The target was a bacterial KaiB domain-containing protein.

Target sequence: MTQQALFKFRLYVAGDALNSVQARTNLTALCLIYLAERHEIEIVDVFLEPKRALSDGIFMTPTLVRLAPMPARSIVGNLSQTQPLLQALGLEVPAL

Starting nanobody (VHH) sequence: EVQLVESGGGLVQPGGSLRLSCAASGFTFSDAWESWVRQAPGKGLEWVATISPNGGYTDYVDSVKGRFTISRDNAKKSLYLQMNSLRAEDTAVYYCAKLMFDAPDGDFDYRGQGTLVTVSS

Computed backbone of the complex, before any changes:
């Protein structure tokens, strides 16, 4: 059994806003490339669950939160810059 | 340029009241969702209250319900927080914030510089 960590993400989005759609697409692609079969993504739409988002400290969307592995990290925006995103999430960048 | 300027903070005894104000400019205030958030010393930001553009929806963190009232005056481009029955745990820097629903990469919070509320004997 591998001991690799399961990555748990929550992406707070605002319906079909352009940057929210792009963030979901970019996160999904990143997870398929670097975290295949070892990630979970929860989408929280702030128009459907506004108090949840506010109580979680989310005042801007889209916002990505890595819930696992600890410690939690958050990133605002459409997640278009892959290398800074990988570094912010603590993912290893291929040496090649 | 979005500007939000908080005022009305100060030193108050437990059980006292304060009214915070926030003056807004640089955006269409009547279209914006506005919130009060606070930061106690050494802590992260905590959401306090939110109000919809027309004022018809308000909500509060449970710890301030029944004590705090958020309101707005769209003609004056102003947001308010009436704080009653203040407690020591309400001590914080209070910020007004414009909620941002379509933030691009690397964007920053739209909030003011804050106003300090100290609740102490």
């Amino acid at each position: 059994m591998t001991q690799q960590a399961l990555f748990k993400f929550r992406l707070y989005v605002a319906g079909d806003a352009l940057n929210s759609v792009q963030a979901r697409t970019n996160l999904t692609a990143l997870c398929l490339i670097y975290l295949a079969e070892r990630h979970e993504i929860e989408i929280v739409d702030v128009f459907l669950e506004p108090k949840r988002a506010l109580s979680d400290g989310i005042f801007m969307t889209p916002t990505l939160v890595r819930l696992a592995p600890m410690p939690a990290r958050s990133i605002v925006g459409n997640l278009s810059q892959t290398q800074p995103l990988l570094q912010a999430l603590g993912l290893e960048v291929p040496a090649l | 340029e979005v500007q939000l300027v908080e005022s009305g903070g100060g030193l108050v005894q437990p059980g006292g009241s304060l009214r915070l104000s926030c003056a807004a400019s640089g955006f269409t205030f009547s279209d914006a969702w506005e919130s009060w958030v606070r930061q106690a010393p050494g802590k992260g930001l905590e959401w306090v209250a939110t109000i919809s553009p027309n004022g018809g929806y308000t909500d509060y963190v449970d710890s301030v319900k029944g004590r705090f009232t958020i309101s707005r005056d769209n003609a004056k481009k102003s947001l308010y927080l009436q704080m009653n029955s203040l407690r020591a745990e309400d001590t914080a820097v209070y910020y007004c914030a414009k909620l941002m629903f379509d933030a691009p990469d690397g964007d920053f919070d739209y909030r003011g510089q804050g106003t300090l509320v100290t609740v102490s004997s």

All structures and effects on binding described here are a computational model's estimates, plausible but never measured.

## Trial 1: G106D and F108V

Both replacements lay in the binder's third hypervariable loop, CDR3 (numbering is sequential along each chain). Gly106 grazed target Val76, and Phe108 grazed target Met60. The binder bearing G106D and F108V was predicted to stick better than the starting design, and became the parent.

Asp106 now packed against Val76, while Val108 still only brushed Met60. Binder Pro104 gained a backbone hydrogen bond with target Asn78, although binder Ala103 lost its bond to target Asn19 and binder Asp105 lost contacts with target Gly77 and Asn78. Replacing a flexible glycine may have steadied the loop, but neither replacement was tested alone.

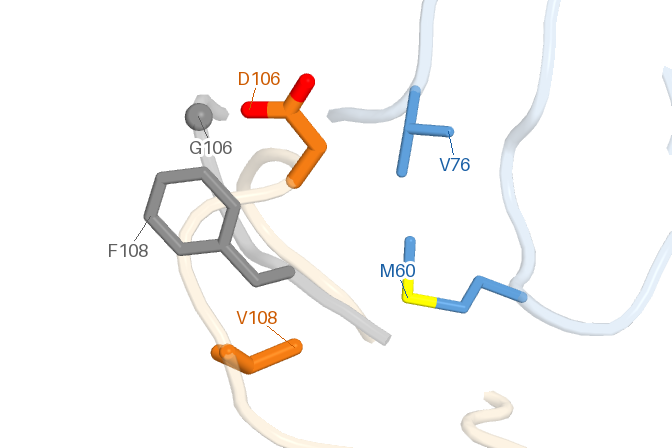
G106D and F108V beside target Met60 and Val76, with old side chains gray, new ones orange and target residues blue. These views use one predicted model apiece and draw its polar contacts as dashes; the text counts only contacts that most of the models share.

## Trial 2: M100K

Binder Met100, in CDR3, lay against target Met60 and made backbone-to-backbone hydrogen bonds with target Phe59 and Thr61. M100K was predicted to disfavor binding, and was dropped.

Lys100 kept those contacts, but losses elsewhere included the salt bridge from binder Asp59 to target Lys51 and the packing of binder Asp106 on target Val76. New hydrogen bonds from CDR3 apparently did not compensate. A charge was probably unwelcome beside the nonpolar Met60.

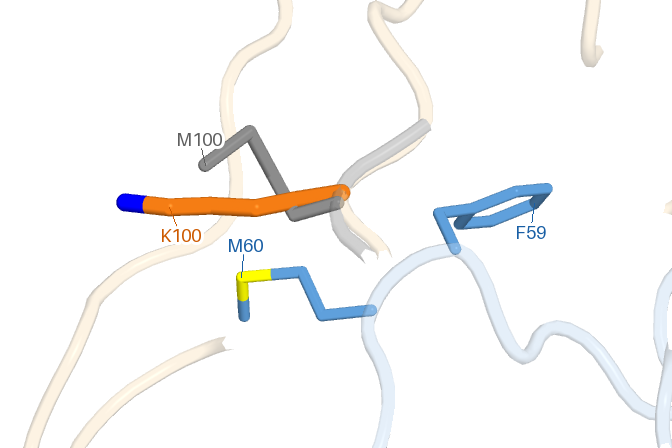
M100K beside target Phe59 and Met60.

## Trial 3: D102A and A103G

In CDR3, Asp102 touched target Ala17 and hydrogen-bonded to target Asn19 through both side chain and backbone. Both it and Ala103 paired with the backbone of target Thr61. With D102A and A103G, modelled binding was far looser, and the parent stayed.

No reliable pose emerged. Alanine lacks a hydrogen-bonding side chain and glycine loosens a backbone, so either replacement could have been responsible.

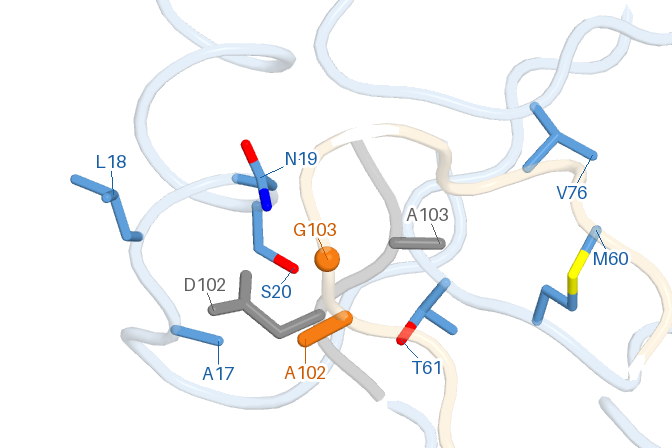
D102A and A103G laid onto the parent's pose, near target Ala17, Asn19 and Thr61.

## Trial 4: M100L

This trial put leucine in place of binder Met100, the neighbor of target Met60. The variant was expected to stick about as well as the parent, which was retained.

Leu100 preserved the packing and the backbone bonds to target Phe59 and Thr61. Methionine's sulfur therefore seemed dispensable, since a hydrocarbon side chain of similar bulk could stand in.

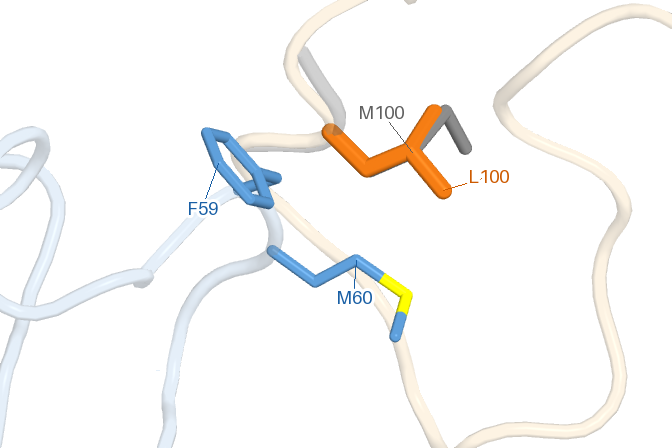
M100L beside target Phe59 and Met60.

## Trial 5: D102E and A103L

These replacements enlarged binder Asp102, which bonded to target Asn19, and binder Ala103, which joined it in pairing with target Thr61. Together they strongly disfavored predicted binding, and were discarded.

The binder could not be placed with confidence. Glutamate keeps the charge but carries it one carbon farther out, perhaps overshooting Asn19, while leucine may have crowded the loop. The two effects could not be separated.

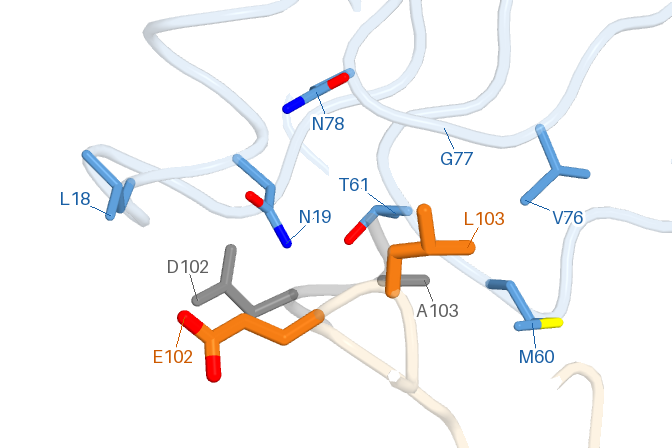
D102E and A103L near target Asn19, Met60, Thr61 and Val76.

## Trial 6: D105Y

In the parent, CDR3 residue Asp105 only skimmed target Val76 and Gly77. With D105Y, the binder was computed to bind much like the parent, so aspartate stayed.

Tyr105 skimmed the same residues. That a small acid and a large aromatic were interchangeable suggested that this side chain contributed little.

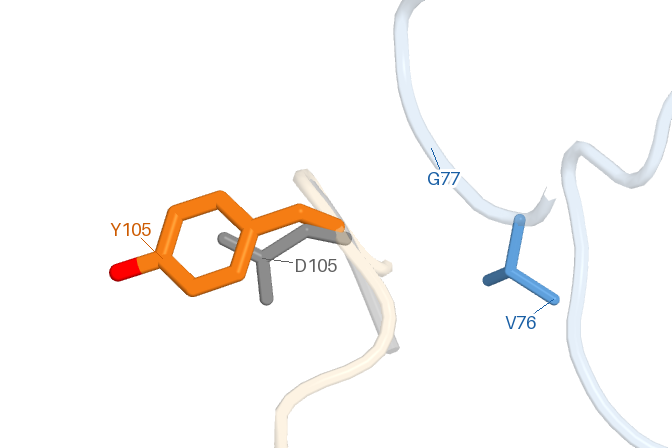
D105Y beside target Val76 and Gly77.

## Trial 7: D102N

Binder Asp102, which rested against target Ala17 and Asn19, was exchanged for its neutral counterpart. The binder bearing D102N was predicted to hold on about as well as the parent, and was not carried forward.

Asn102 kept the backbone pairing with target Thr61 and much of the bonding to Asn19, though it lost the Ala17 contact. Size and hydrogen-bonding ability apparently mattered more here than negative charge.

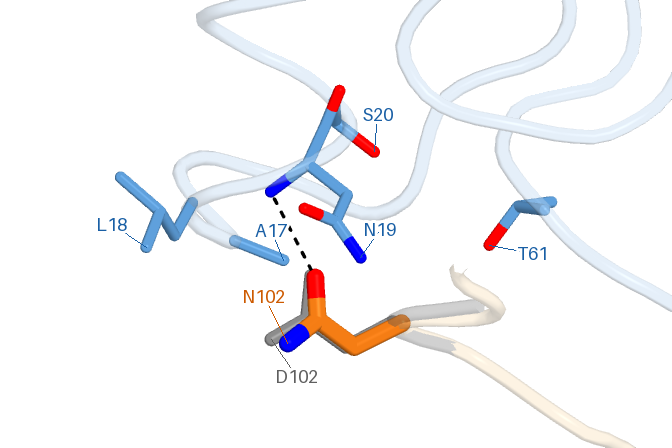
D102N among target Ala17, Asn19 and Thr61.

## Trial 8: S35H

Ser35, in the binder's CDR1, lay just within reach of target Leu54. S35H was predicted to disfavor binding heavily, and serine was kept.

There was no trustworthy pose to inspect. This position usually sits near the base of a nanobody's loops, where a histidine ring might have collided with the target or displaced CDR3.

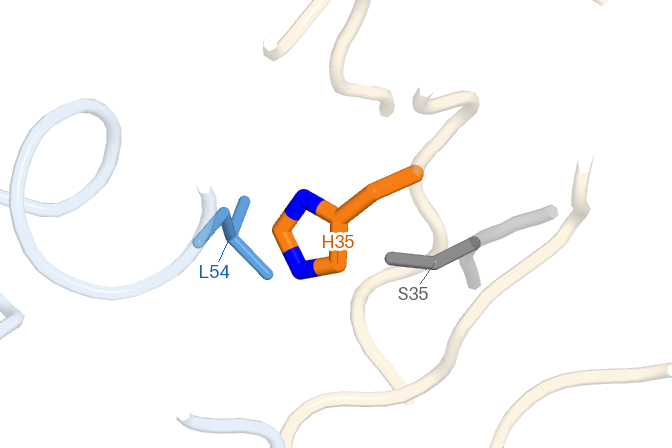
S35H beside target Leu54.

## Trial 9: D106S and Y110L

In CDR3, Asp106 leaned on target Val76, and Tyr110 covered target Phe59 and Met60. With D106S and Y110L, the modelled grip was looser, and the parent stood.

Ser106 still touched Val76, whereas Leu110 made no lasting contact. Losing the ring from this hydrophobic patch was the likelier cause, though the paired replacements left that unproven.

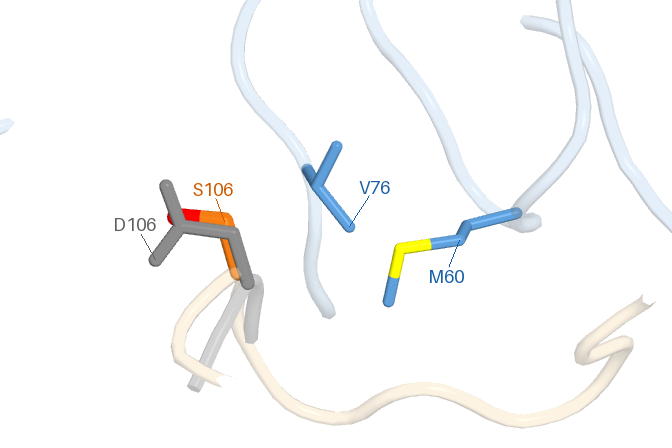
D106S beside target Met60 and Val76.

## Trial 10: Y57R

Tyr57, in the binder's CDR2, rested on target Pro50. The binder bearing Y57R was expected to stick less well than the parent, and was set aside.

Arg57 instead hydrogen-bonded to the backbone of target Phe47. Binder Asp59 lost its salt bridge to target Lys51, and binder Tyr110 left target Met60. Aromatic rings stack well on proline, and an exposed hydrogen bond, competing with water, was probably poor compensation.

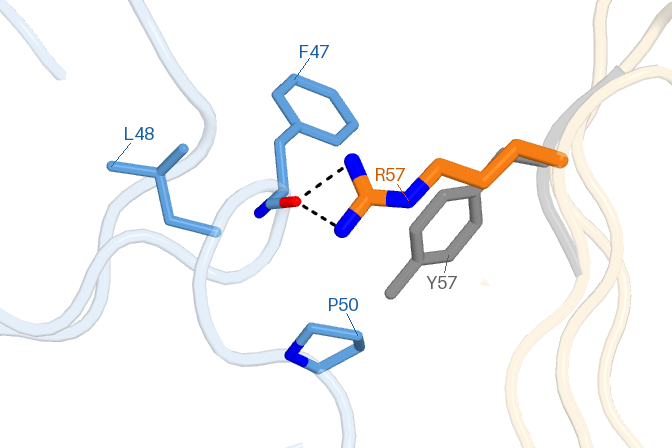
Y57R near target Phe47, Leu48 and Pro50, with the old binder laid onto the new pose.

## Trial 11: D102Y

Here tyrosine replaced binder Asp102, the hydrogen-bonding partner of target Asn19 and Thr61. D102Y greatly disfavored computed binding, and was rejected.

No dependable pose was found. Since asparagine had been tolerated, lost charge was an unlikely explanation. More probably, the ring could not fit where a short polar side chain had.

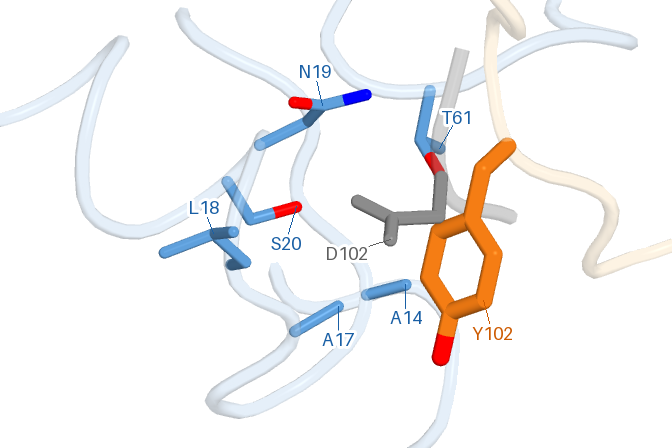
D102Y among target Ala14, Ala17, Asn19 and Thr61.

## Trial 12: A103Y

Binder Ala103 engaged target Thr61 through its backbone alone. With A103Y, the binder was predicted to bind more loosely, so the parent remained.

Tyr103 kept that bond and added packing on target Met60, and its neighbors gained contacts with target Leu18 and Asn19. However, binder Phe101 lost its backbone bond to Thr61. The bulky ring may have shifted the loop, costing more than the added contacts returned.

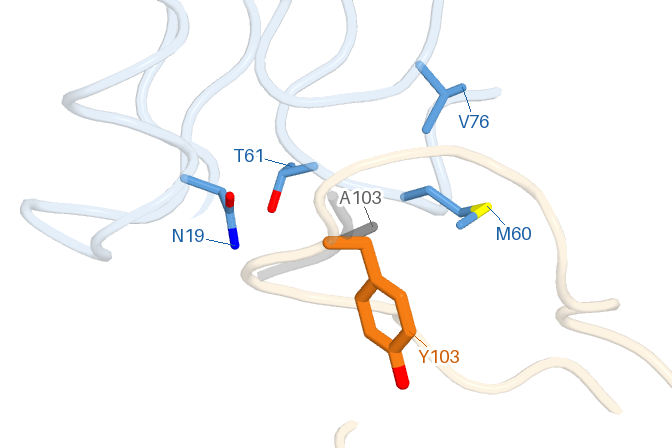
A103Y among target Asn19, Met60, Thr61 and Val76.

## Trial 13: P104F

Pro104, in CDR3, shared a backbone hydrogen bond with target Asn78. The binder bearing P104F stuck less well than the parent in the prediction, and proline stayed.

Phe104 lost that bond and lay against target Asn19. Contacts shifted along the loop, with binder Asp106 leaving target Val76 and binder Tyr110 leaving target Met60. Proline's restricted backbone had probably helped to hold CDR3 in shape.

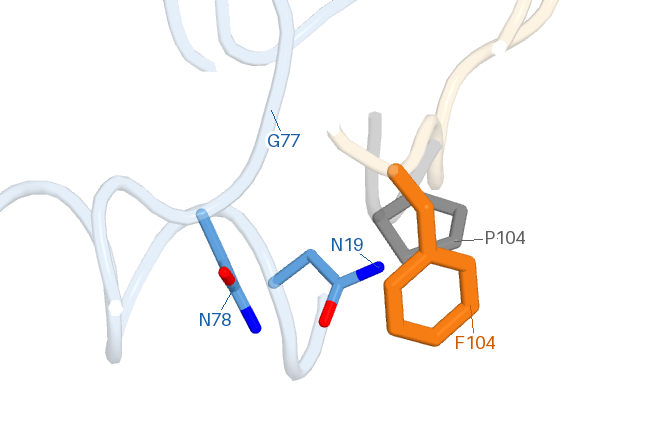
P104F near target Asn19, Gly77 and Asn78.

## Trial 14: E34M

Glu34, in the binder's CDR1, had no persistent contact with the target. E34M was predicted to favor binding, and this variant became the parent.

Met34 had none either, so contacts did not explain the gain. This position typically points into a nanobody's core, where methionine would suit better than a buried charge and might support the binding loops.

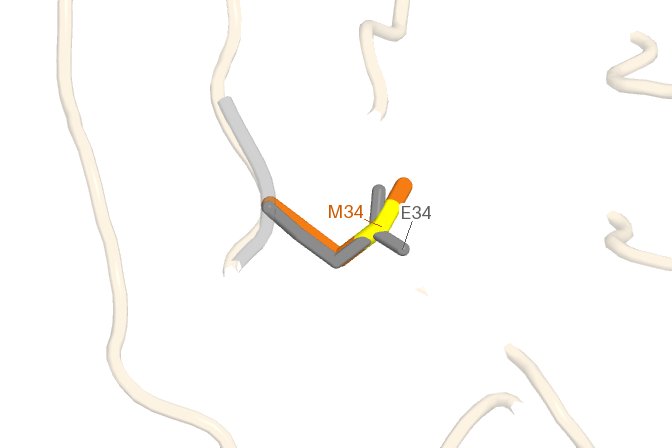
E34M, with no target residue close enough to be drawn.

## Trial 15: T50V

Thr50, in CDR2, sat against target Leu54. With T50V, expected binding was about the same as the parent's, and threonine was retained.

Val50 still met Leu54, while binder Trp33 and Tyr57 picked up contacts with target Phe47 and Pro50, respectively. Threonine and valine have nearly the same shape, which seemed to count for more than the hydroxyl group.

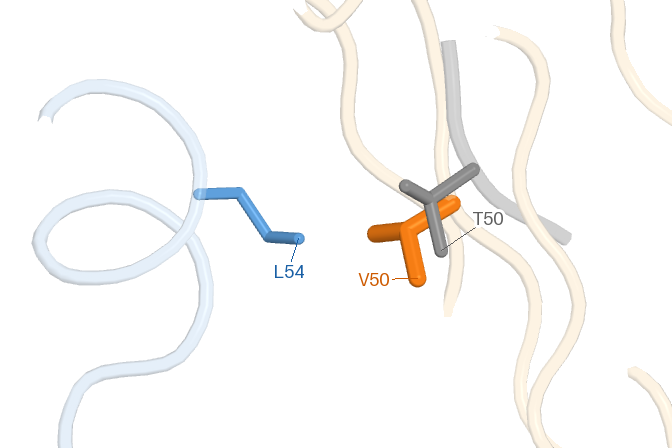
T50V beside target Leu54.

## Trial 16: A103V

Valine replaced binder Ala103, whose backbone paired with target Thr61. The binder bearing A103V was predicted to stick better than the parent, and took its place.

Val103 kept the same bond and added no contact that explained the gain. Valine branches at its first side-chain carbon and favors an extended backbone, so it may have stabilized the pairing without tyrosine's bulk.

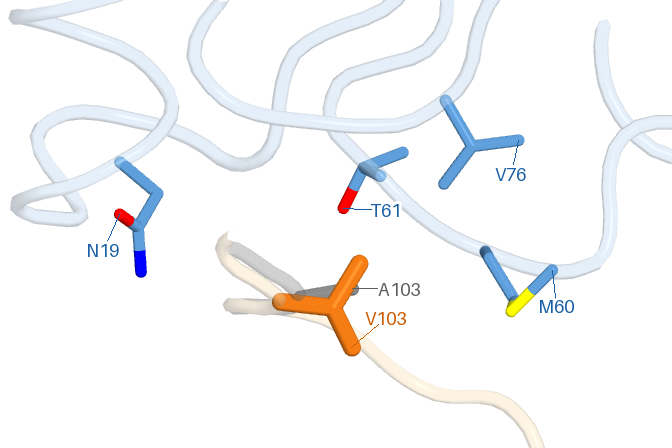
A103V among target Asn19, Met60, Thr61 and Val76.

## Trial 17: M100I

In the new parent, binder Met100 still touched target Met60 and paired with target Phe59 and Thr61. M100I disfavored modelled binding, and was not kept.

Ile100 made the same contacts, leaving the loss unexplained. Because leucine had been tolerated, isoleucine's branch next to the backbone may have fitted poorly here, even though such branching seemed to suit position 103.

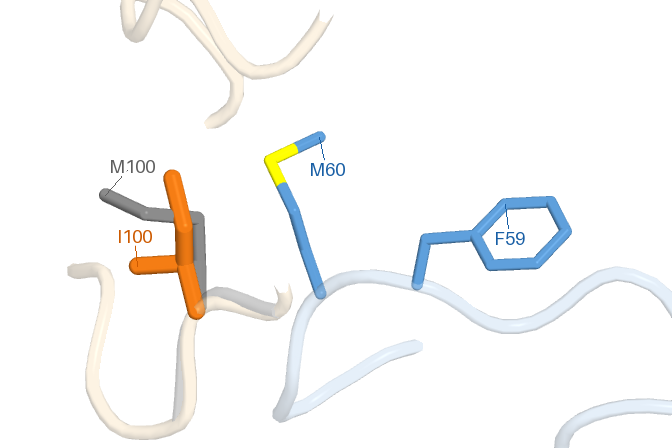
M100I beside target Phe59 and Met60.

## Trial 18: M100N

Asparagine replaced binder Met100 alongside target Met60. With M100N, the binder was computed to bind more loosely, and the parent was unchanged.

Asn100 retained the backbone bonds to target Phe59 and Thr61 but no longer packed against Met60. It was probably too short and polar for that surface.

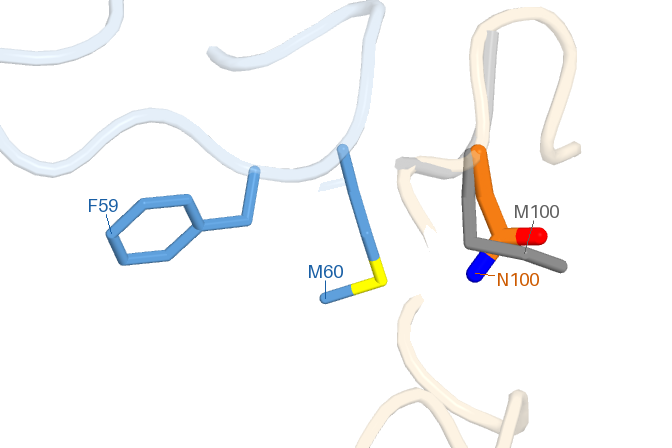
M100N beside target Phe59 and Met60.

## The best design and what the target wanted

The best design came from trial 16 and carried E34M, A103V, G106D and F108V. It was predicted to bind far better than the starting design, with a confidently modelled interface.

Final sequence: EVQLVESGGGLVQPGGSLRLSCAASGFTFSDAWMSWVRQAPGKGLEWVATISPNGGYTDYVDSVKGRFTISRDNAKKSLYLQMNSLRAEDTAVYYCAKLMFDVPDDDVDYRGQGTLVTVSS

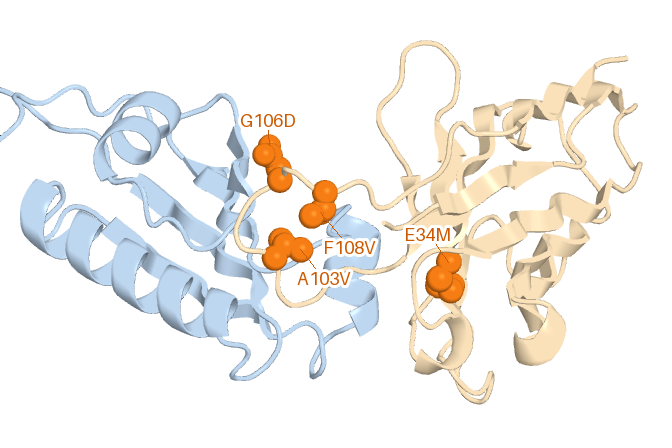
The whole final complex, with the target pale blue, the binder pale orange and side chains that differ from the start as orange spheres.

The predictions favored a CDR3 whose residues 100 to 103 hydrogen-bonded through their backbone to target Phe59 and Thr61. Within that stretch, they favored methionine or leucine at 100 against target Met60, a short polar aspartate or asparagine at 102 against target Asn19, and valine at 103. Binder Phe101, never varied, packed against target Ala14, Val46 and Phe47. Farther along, binder Pro104 seemed to shape the loop, while Asp106 met target Val76 and Tyr110 covered target Phe59 and Met60, though these last two binder positions were changed only in paired replacements.

Binder Val37, Trp47 and Leu99 covered the hydrophobic patch around target Leu54 and Phe59, and binder Asp59 and Asp62 formed salt bridges with target Lys51. None of these was varied. Elsewhere on the binder, the predictions preferred methionine at 34, a small residue at 35 and tyrosine at 57, and tolerated valine at 50 and tyrosine at 105.

They disfavored lysine, asparagine or isoleucine at 100, arginine at 57 and aromatic rings at 103 or 104. The heaviest predicted penalties came from histidine at 35, tyrosine at 102, and shrinking or enlarging 102 and 103 together.